Substitutions in a nanobody designed against the Doc toxin

The target is the Doc toxin (death on curing protein) from Xanthomonadaceae: MAAMRVVIDPGYERAVAAALDLLIDQDALLAAERLLERALRFLPALLAQFPRAGRDSIARNPASDKVSMAVEHLHALLGDDIELREYLLDDYLALYAIRHETVTLLTLRHHRQSGFALVT

The starting nanobody, numbered sequentially rather than by an antibody scheme: QVQLVESGGGVVQPGRSLRLSCAASGFTSSGSRMGWYRQAPGKQRELVASISFLGSTTNYADSVKGRFTISRDNSKNTMYLQMNSLKPEDTAVYYCAKAGRISGMRFDYWGQGTQVTVSS

Backbone model:
């Protein structure tokens, strides 16, 4: 089975960086090391071999206008052959796209925001 | 004690190449924005190139676009500047810079510099 090419979008990098800074500000250094390892080493390696390990993206749910707009923009740029999925990394959800032989890691958000009913 | 140590400078003829390295040590996390600055005699220090935490975003001064390439290897905590088609105008002390925060734009740490001299 051929491994997929995995690409890191600048948005994913920014989201991971912001999450890491927040954890470091809270002196949660072990959690920061875990997030770094899982978001940047574990997940890309997993998706290279198992691109559909995440769930079909619920990002099409209109409860999150910001995510819906990003998805529509991505379809406009890259076409309709994009498959969107989410993978749960502890307290975070990683959004990624599959197109042809490439997986693109798009962004990361905190999973607990599902408890606030205001954002995704 | 954080340190940034540049190497790879030297004296070369116009049109030749040099590769600069910047080794970072003493940081809790190696992942933050890094960049190369240069300062010619009697001139202000200027940004040459910068690279984001994972390398997904790079920026170059107009005067070096197409000739210089910034890169990084986070497993070695090292940033590189490949300088091709060198010109006398590239003569300067080159400084490595690193942000203190992973998501930060501000460069908080600086190396001591390495001299690059391009002359016939």
């Amino acid at each position: 089975m051929a491994a997929m090419r995995v690409v890191i979008d600048p948005g994913y990098e920014r989201a991971v960086a912001a999450a890491l800074d927040l954890l470091i500000d809270q002196d949660a250094l072990l959690a920061a090391e875990r997030l770094l390892e899982r978001a940047l080493r574990f997940l890309p390696a997993l998706l290279a071999q198992f691109p559909r390990a995440g769930r079909d993206s619920i990002a099409r749910n209109p409860a999150s206008d910001k995510v819906s707009m990003a998805v529509e923009h991505l379809h406009a740029l890259l076409g309709d052959d994009i498959e969107l999925r989410e993978y749960l990394l502890d307290d975070y959800l990683a959004l990624y796209a599959i197109r042809h032989e490439t997986v693109t890691l798009l962004t990361l958000r905190h999973h607990r925001q599902s408890g606030f009913a205001l954002v995704t | 004690q954080v340190q940034l140590v540049e190497s790879g400078g030297g004296v070369v003829q116009p049109g030749r190449s040099l590769r600069l390295s910047c080794a970072a040590s003493g940081f809790t996390s190696s992942g933050s924005r890094m960049g190369w600055y240069r300062q010619a005699p009697g001139k202000q220090r200027e940004l040459v190139a910068s690279i984001s935490f994972l390398g997904s975003t790079t920026n170059y001064a107009d005067s070096v676009k197409g000739r210089f390439t910034i890169s990084r290897d986070n497993s070695k905590n090292t940033m590189y500047l490949q300088m091709n088609s060198l010109k006398p105008e590239d003569t300067a002390v080159y400084y490595c810079a690193k942000a203190g925060r992973i998501s930060g734009m501000r460069f908080d740490y600086w190396g001591q510099g390495t001299q690059v001299t391009v002359s016939s």

Every structure and outcome here reflects how a prediction model sees the interface, and none is a laboratory measurement.

1. Ser103→Phe, in the binder's CDR3, is far inferior to the starting design by the score. The serine lies against target Ala17 and hydrogen-bonds to target Asp21 through both its backbone and its side chain. With phenylalanine, the model cannot place the nanobody reliably. The ring has no hydroxyl to offer the aspartate and is probably too large to sit so close to the helix.

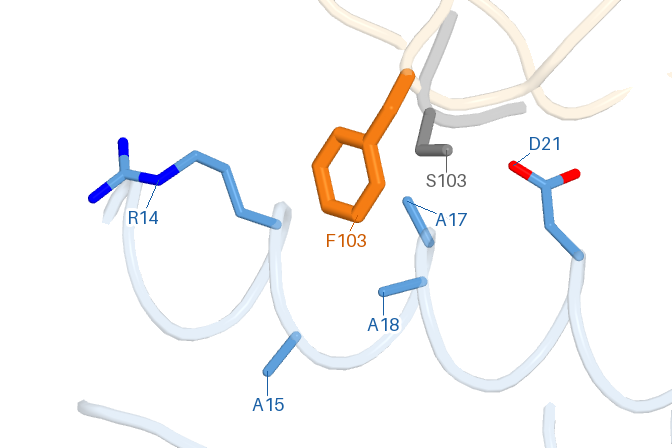
Ser103→Phe overlaid on the earlier pose, with the old side chain in gray, the new one in orange and target residues, including Ala17 and Asp21, in blue. In every panel, a dashed line is a polar contact in that particular model; the discussion ignores those that don't recur across predictions.

2. Phe53→Leu, in CDR2, gives a candidate that is inferior by the score. The phenylalanine touches target Glu13, Leu20, Leu36 and Leu40, and makes a backbone hydrogen bond to Glu13. The leucine version has no dependable docked position. It is still hydrophobic, so the likely problem is that the smaller side chain covers less of this leucine-rich patch.

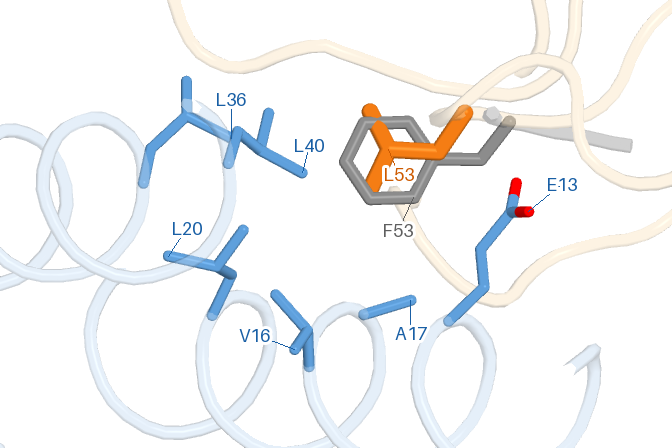
Phe53→Leu among target Glu13, Leu20, Leu36 and Leu40.

3. With Ile102→Leu in CDR3, the design is inferior by a wide margin. Isoleucine rests on target Ala17 and Leu20 and forms a backbone hydrogen bond to Asp21, whereas the candidate's placement is uncertain. The two side chains are isomers, which points to shape: branching at the beta carbon may fit the helix surface better or help hold the loop in position.

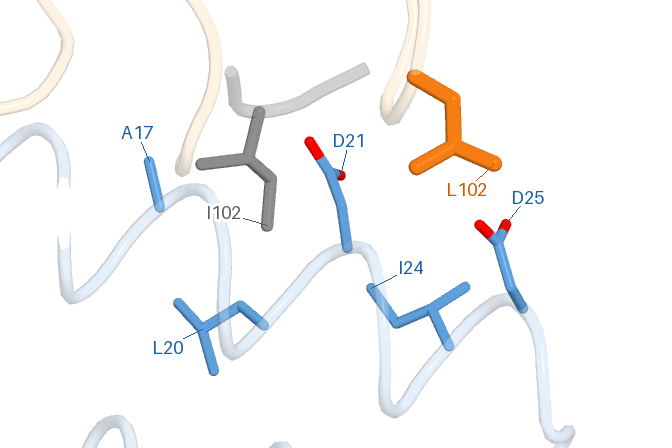
Ile102→Leu overlaid on the earlier pose, beside target Ala17, Leu20 and Asp21.

4. Phe53→Lys is far inferior by the score. The ring that covers target Leu20, Leu36 and Leu40 is gone, and no convincing complex emerges. Lysine could in principle pair with nearby target Glu13, but putting a charge among leucines probably costs more than that would repay. This fits the milder loss with leucine at the same position.

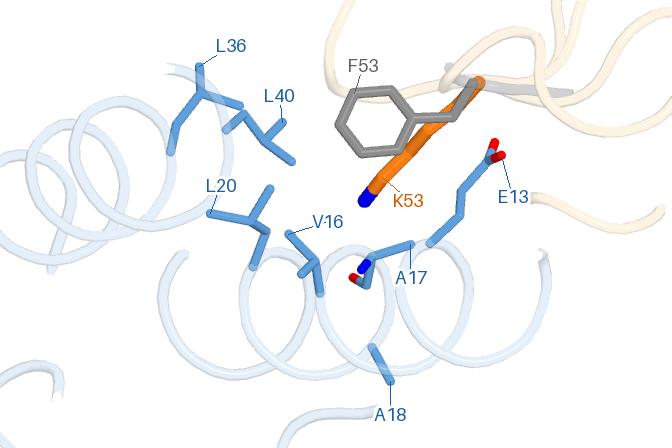
Phe53→Lys overlaid on the earlier pose, with target Glu13, Leu20, Leu36 and Leu40.

5. Gly100→Ile, Ile102→Val, Gly104→Ser and Met105→Glu together make a candidate that is much inferior by the score. Of the original CDR3 residues, Ile102 is well engaged with target Ala17, Leu20 and Asp21, Gly104 only grazes Asp21, and the others have no lasting contact. The new loop gives no trustworthy arrangement. Reduced packing, lost glycine flexibility or a new negative charge near an acidic surface could each contribute, and they cannot be separated here. The starting design remains the running best.

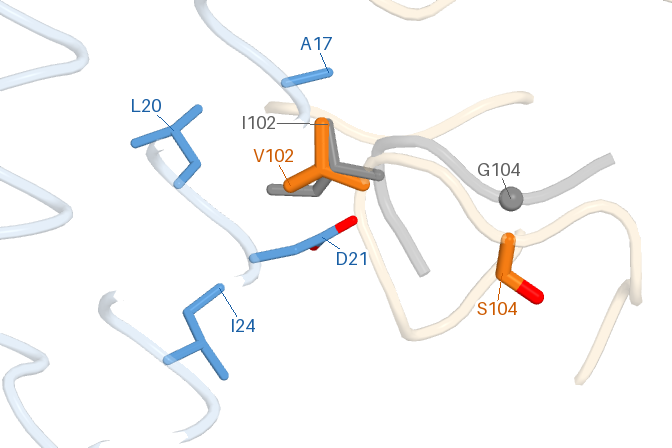
Ile102→Val and Gly104→Ser near target Ala17, Leu20, Asp21 and Ile24.

6. Ser56→Ile, in CDR2, is superior by the score and becomes the running best. Serine touches target Pro10 and makes backbone and side-chain hydrogen bonds to Glu13. Isoleucine gives those up and lies against Pro10, Glu13 and the target's strand residue Ile8. Elsewhere, binder Ile102 gains packing against target Asp21, and binder Phe53 loses its backbone bond to Glu13. The wider nonpolar contact seems to outweigh the lost bonds, perhaps because water can satisfy those polar groups about as well.

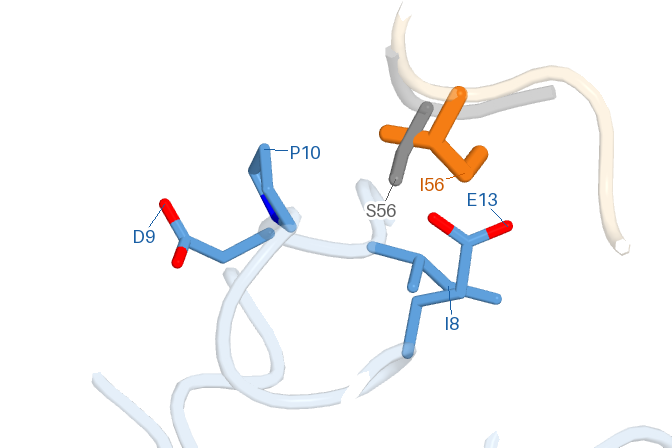
Ser56→Ile beside target Ile8, Asp9, Pro10 and Glu13.

7. Arg101→Lys, in CDR3, is about level with the running best by the score. Either residue lies along target Asp21 and forms a salt bridge with Asp25, suggesting that the positive charge matters more than the group carrying it. The substitution is not adopted at this step.

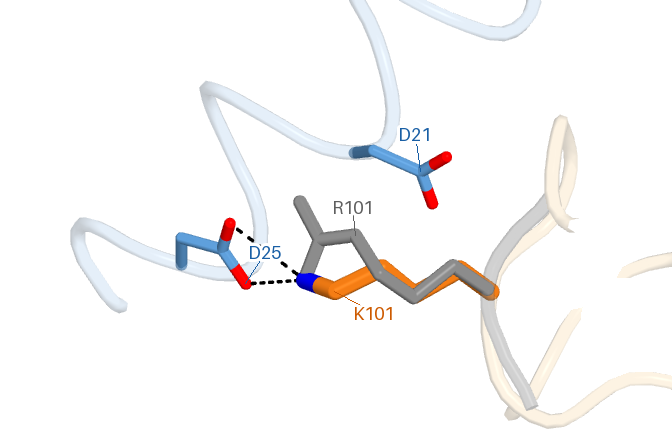
Arg101→Lys with target Asp21 and Asp25.

8. The CDR2 substitution Leu54→Phe is far inferior by the score. Leucine fits against target Glu13 and Leu40, with a backbone hydrogen bond to Glu13, while the phenylalanine candidate cannot be docked with any certainty. Since both are hydrophobic, the site may simply lack room for a larger, rigid ring.

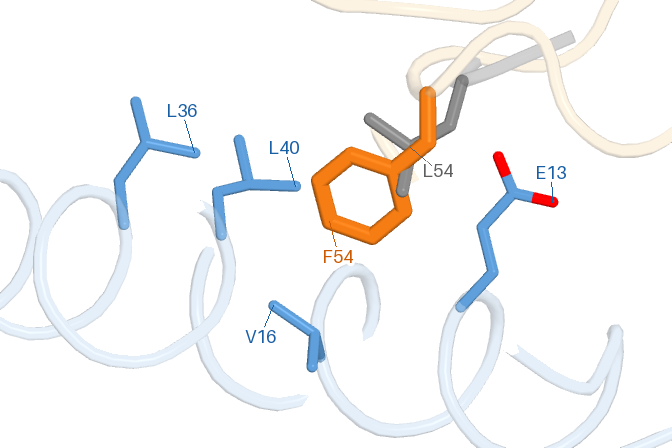
Leu54→Phe near target Glu13, Val16, Leu36 and Leu40.

9. Ile102→Arg leaves the design greatly inferior by the score. In the running best, isoleucine contacts target Ala17, Leu20 and Asp21, and with arginine the model settles on no clear binding mode. Although target Asp21 and Asp25 are close, a long, charged side chain is probably a poor match for the nonpolar surface of Ala17 and Leu20.

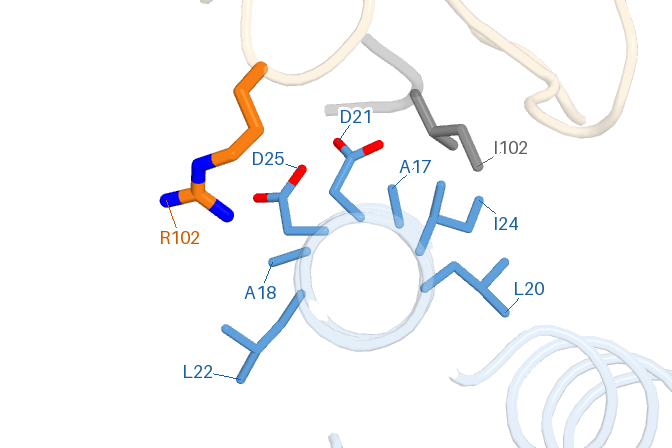
Ile102→Arg overlaid on the earlier pose, with target Ala17, Leu20, Asp21 and Asp25.

10. Leu54→His is far inferior by the score. Leucine's contacts with target Glu13 and Leu40 give way to a complex too uncertain to interpret. Histidine is polar and phenylalanine is not, yet both fare badly here, so the position appears to prefer an aliphatic shape to a flat ring.

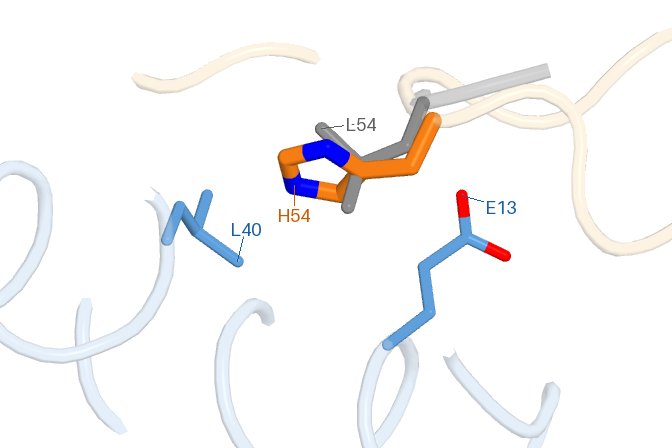
Leu54→His overlaid on the earlier pose, beside target Glu13 and Leu40.

11. With Ser29→Phe in CDR1, the candidate is superior by the score. Serine has no consistent contact, but phenylalanine reaches target Ile24, Ala32 and Glu33. Binder Phe53 also recovers its backbone hydrogen bond to target Glu13. The gain plausibly comes from covering more surface while leaving the central contacts in place. The running best now carries Phe29 and Ile56.

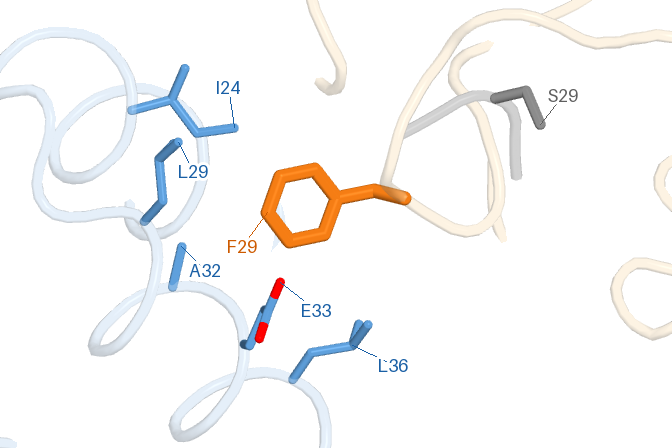
Ser29→Phe with the old binder overlaid on the new pose, near target Ile24, Ala32 and Glu33.

12. Phe29→Ser, Ser32→Gly, Ile56→Ser and Ile102→Val in combination are far inferior by the score. The candidate undoes both accepted substitutions, removing the ring near target Ile24 and the isoleucine against target Ile8 and Pro10. It also shortens the side chain facing target Ala17 and Leu20, while binder Ser32 has no regular contact to lose. No reliable complex results, and no single substitution can be blamed.

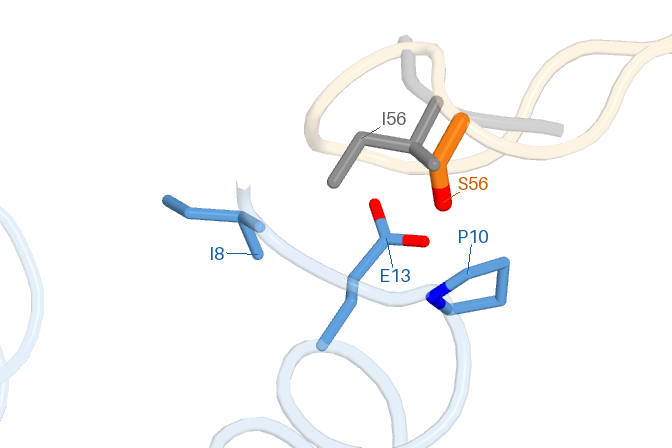
Ile56→Ser overlaid on the earlier pose, with target Ile8, Pro10 and Glu13.

13. Gly100→Arg leaves the score essentially unchanged. Neither residue keeps in touch with the target, which may be why so large a change is tolerated. Binder Phe53 picks up a contact with target Leu20 to no evident benefit, and the running best stays as it is.

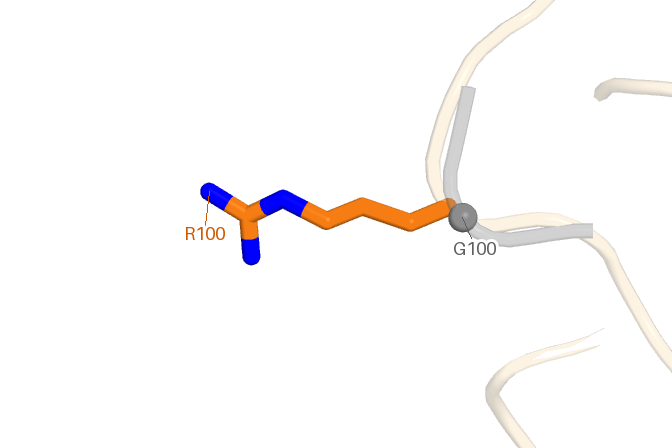
Gly100→Arg, with no target residue close enough to be drawn.

14. Gly31→Ile, Gly100→Arg, Arg101→Lys and Arg106→Tyr are jointly superior by the score, and all are carried forward. In CDR1, Ile31 meets target Leu36, where glycine makes no stable contact. Lys101 keeps arginine's contacts with target Asp21 and Asp25, and binder positions 100 and 106 stay off the interface. Binder Leu54 now reaches target Ile8, while binder Phe29 loses its contacts with target Ile24, Ala32 and Glu33. The substitutions at 100 and 101 are each neutral alone, so the new Ile31 contact is a plausible explanation, but neither Ile31 nor Tyr106 is tested separately.

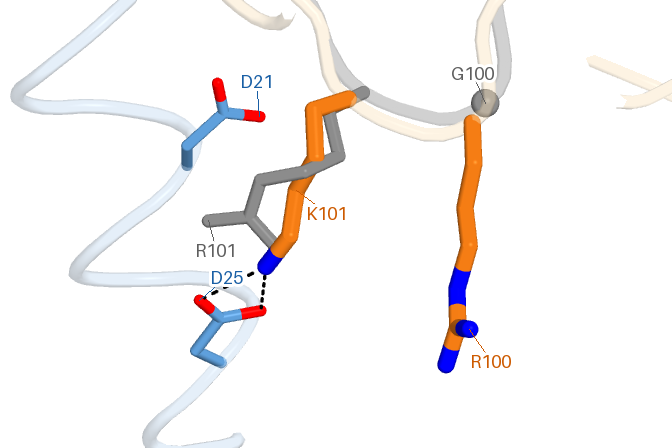
Arg101→Lys and Gly100→Arg, shown with target Asp21 and Asp25.

15. A candidate with Phe29→Ser, Lys101→Arg, Gly104→Thr and Met105→Glu is far inferior by the score. The contacts do little to explain it. Phe29 is already off the target and Ser29 brushes target Ile24, while Arg101 keeps the salt bridge to target Asp25. Thr104 loses only a glancing touch on target Asp21, and position 105 has no steady partner either way. As in candidate 5, Gly104 is replaced and Glu105 introduced, so loop strain or repulsion from the target's aspartates is possible, though unproven.

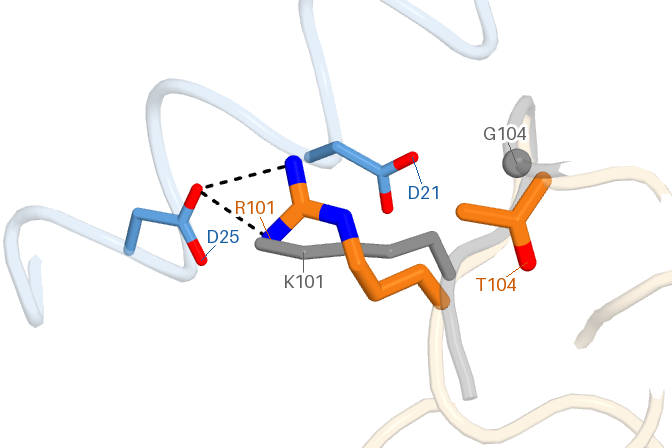
Lys101→Arg and Gly104→Thr, shown with target Asp21 and Asp25.

16. Ile102→Thr is inferior by the score. Threonine keeps the contact with target Ala17 and the backbone bond to Asp21, and adds a side-chain hydrogen bond to that aspartate. However, it no longer packs against target Leu20 or Asp21, and the new bond apparently does not make up for this. Its beta branch may explain why it loses less than leucine or arginine, although those are tested on earlier designs.

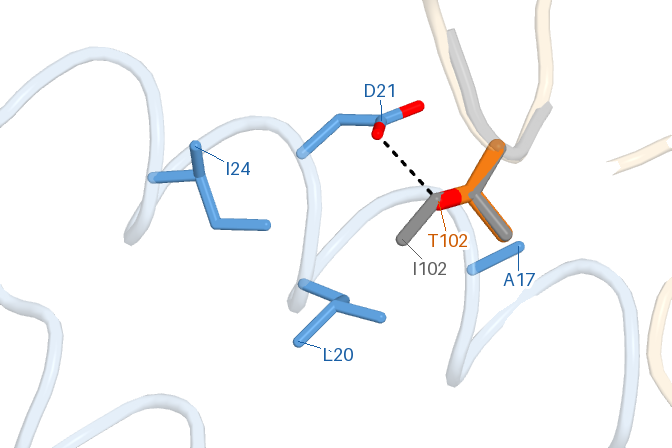
Ile102→Thr beside target Ala17, Leu20, Asp21 and Ile24.

The best design overall is candidate 14, which is far superior to the start by the score and has a confidently predicted interface: QVQLVESGGGVVQPGRSLRLSCAASGFTFSISRMGWYRQAPGKQRELVASISFLGITTNYADSVKGRFTISRDNSKNTMYLQMNSLKPEDTAVYYCAKARKISGMYFDYWGQGTQVTVSS

It differs from the starting nanobody by Ser29→Phe, Gly31→Ile, Ser56→Ile, Gly100→Arg, Arg101→Lys and Arg106→Tyr.

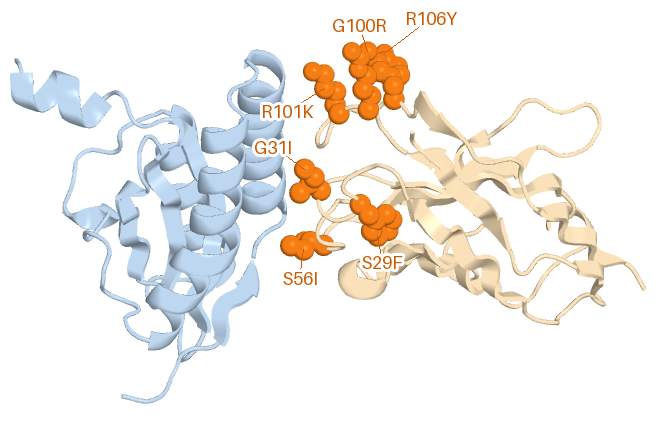
The whole final complex, with the target in pale blue, the binder in pale orange and the side chains that differ from the start as orange spheres.

Against this target, the predictions favor closely fitted hydrophobic side chains, flanked by polar partners for target Glu13, Asp21 and Asp25. In CDR2, that means phenylalanine at 53 and leucine at 54 against target Glu13 and Leu40, and isoleucine at 56 over target Ile8 and Pro10. Binder Ser52 hydrogen-bonds to Glu13, though it is never varied. In CDR3, they favor lysine or arginine at 101 for target Asp25, isoleucine at 102 for target Ala17 and Leu20, and a small hydrogen-bonding serine at 103 for target Asp21. A hydrophobic contact from CDR1 also appears useful, directly supported for Phe29 and only suggested for Ile31.

The predictions disfavor rings at binder positions 54 and 103, positive charge at 53 or 102, and a smaller side chain at 53. At 102, even leucine or threonine in place of isoleucine carries a cost. Replacing Gly104 while adding glutamate at 105 also looks risky, although that evidence comes only from combined substitutions.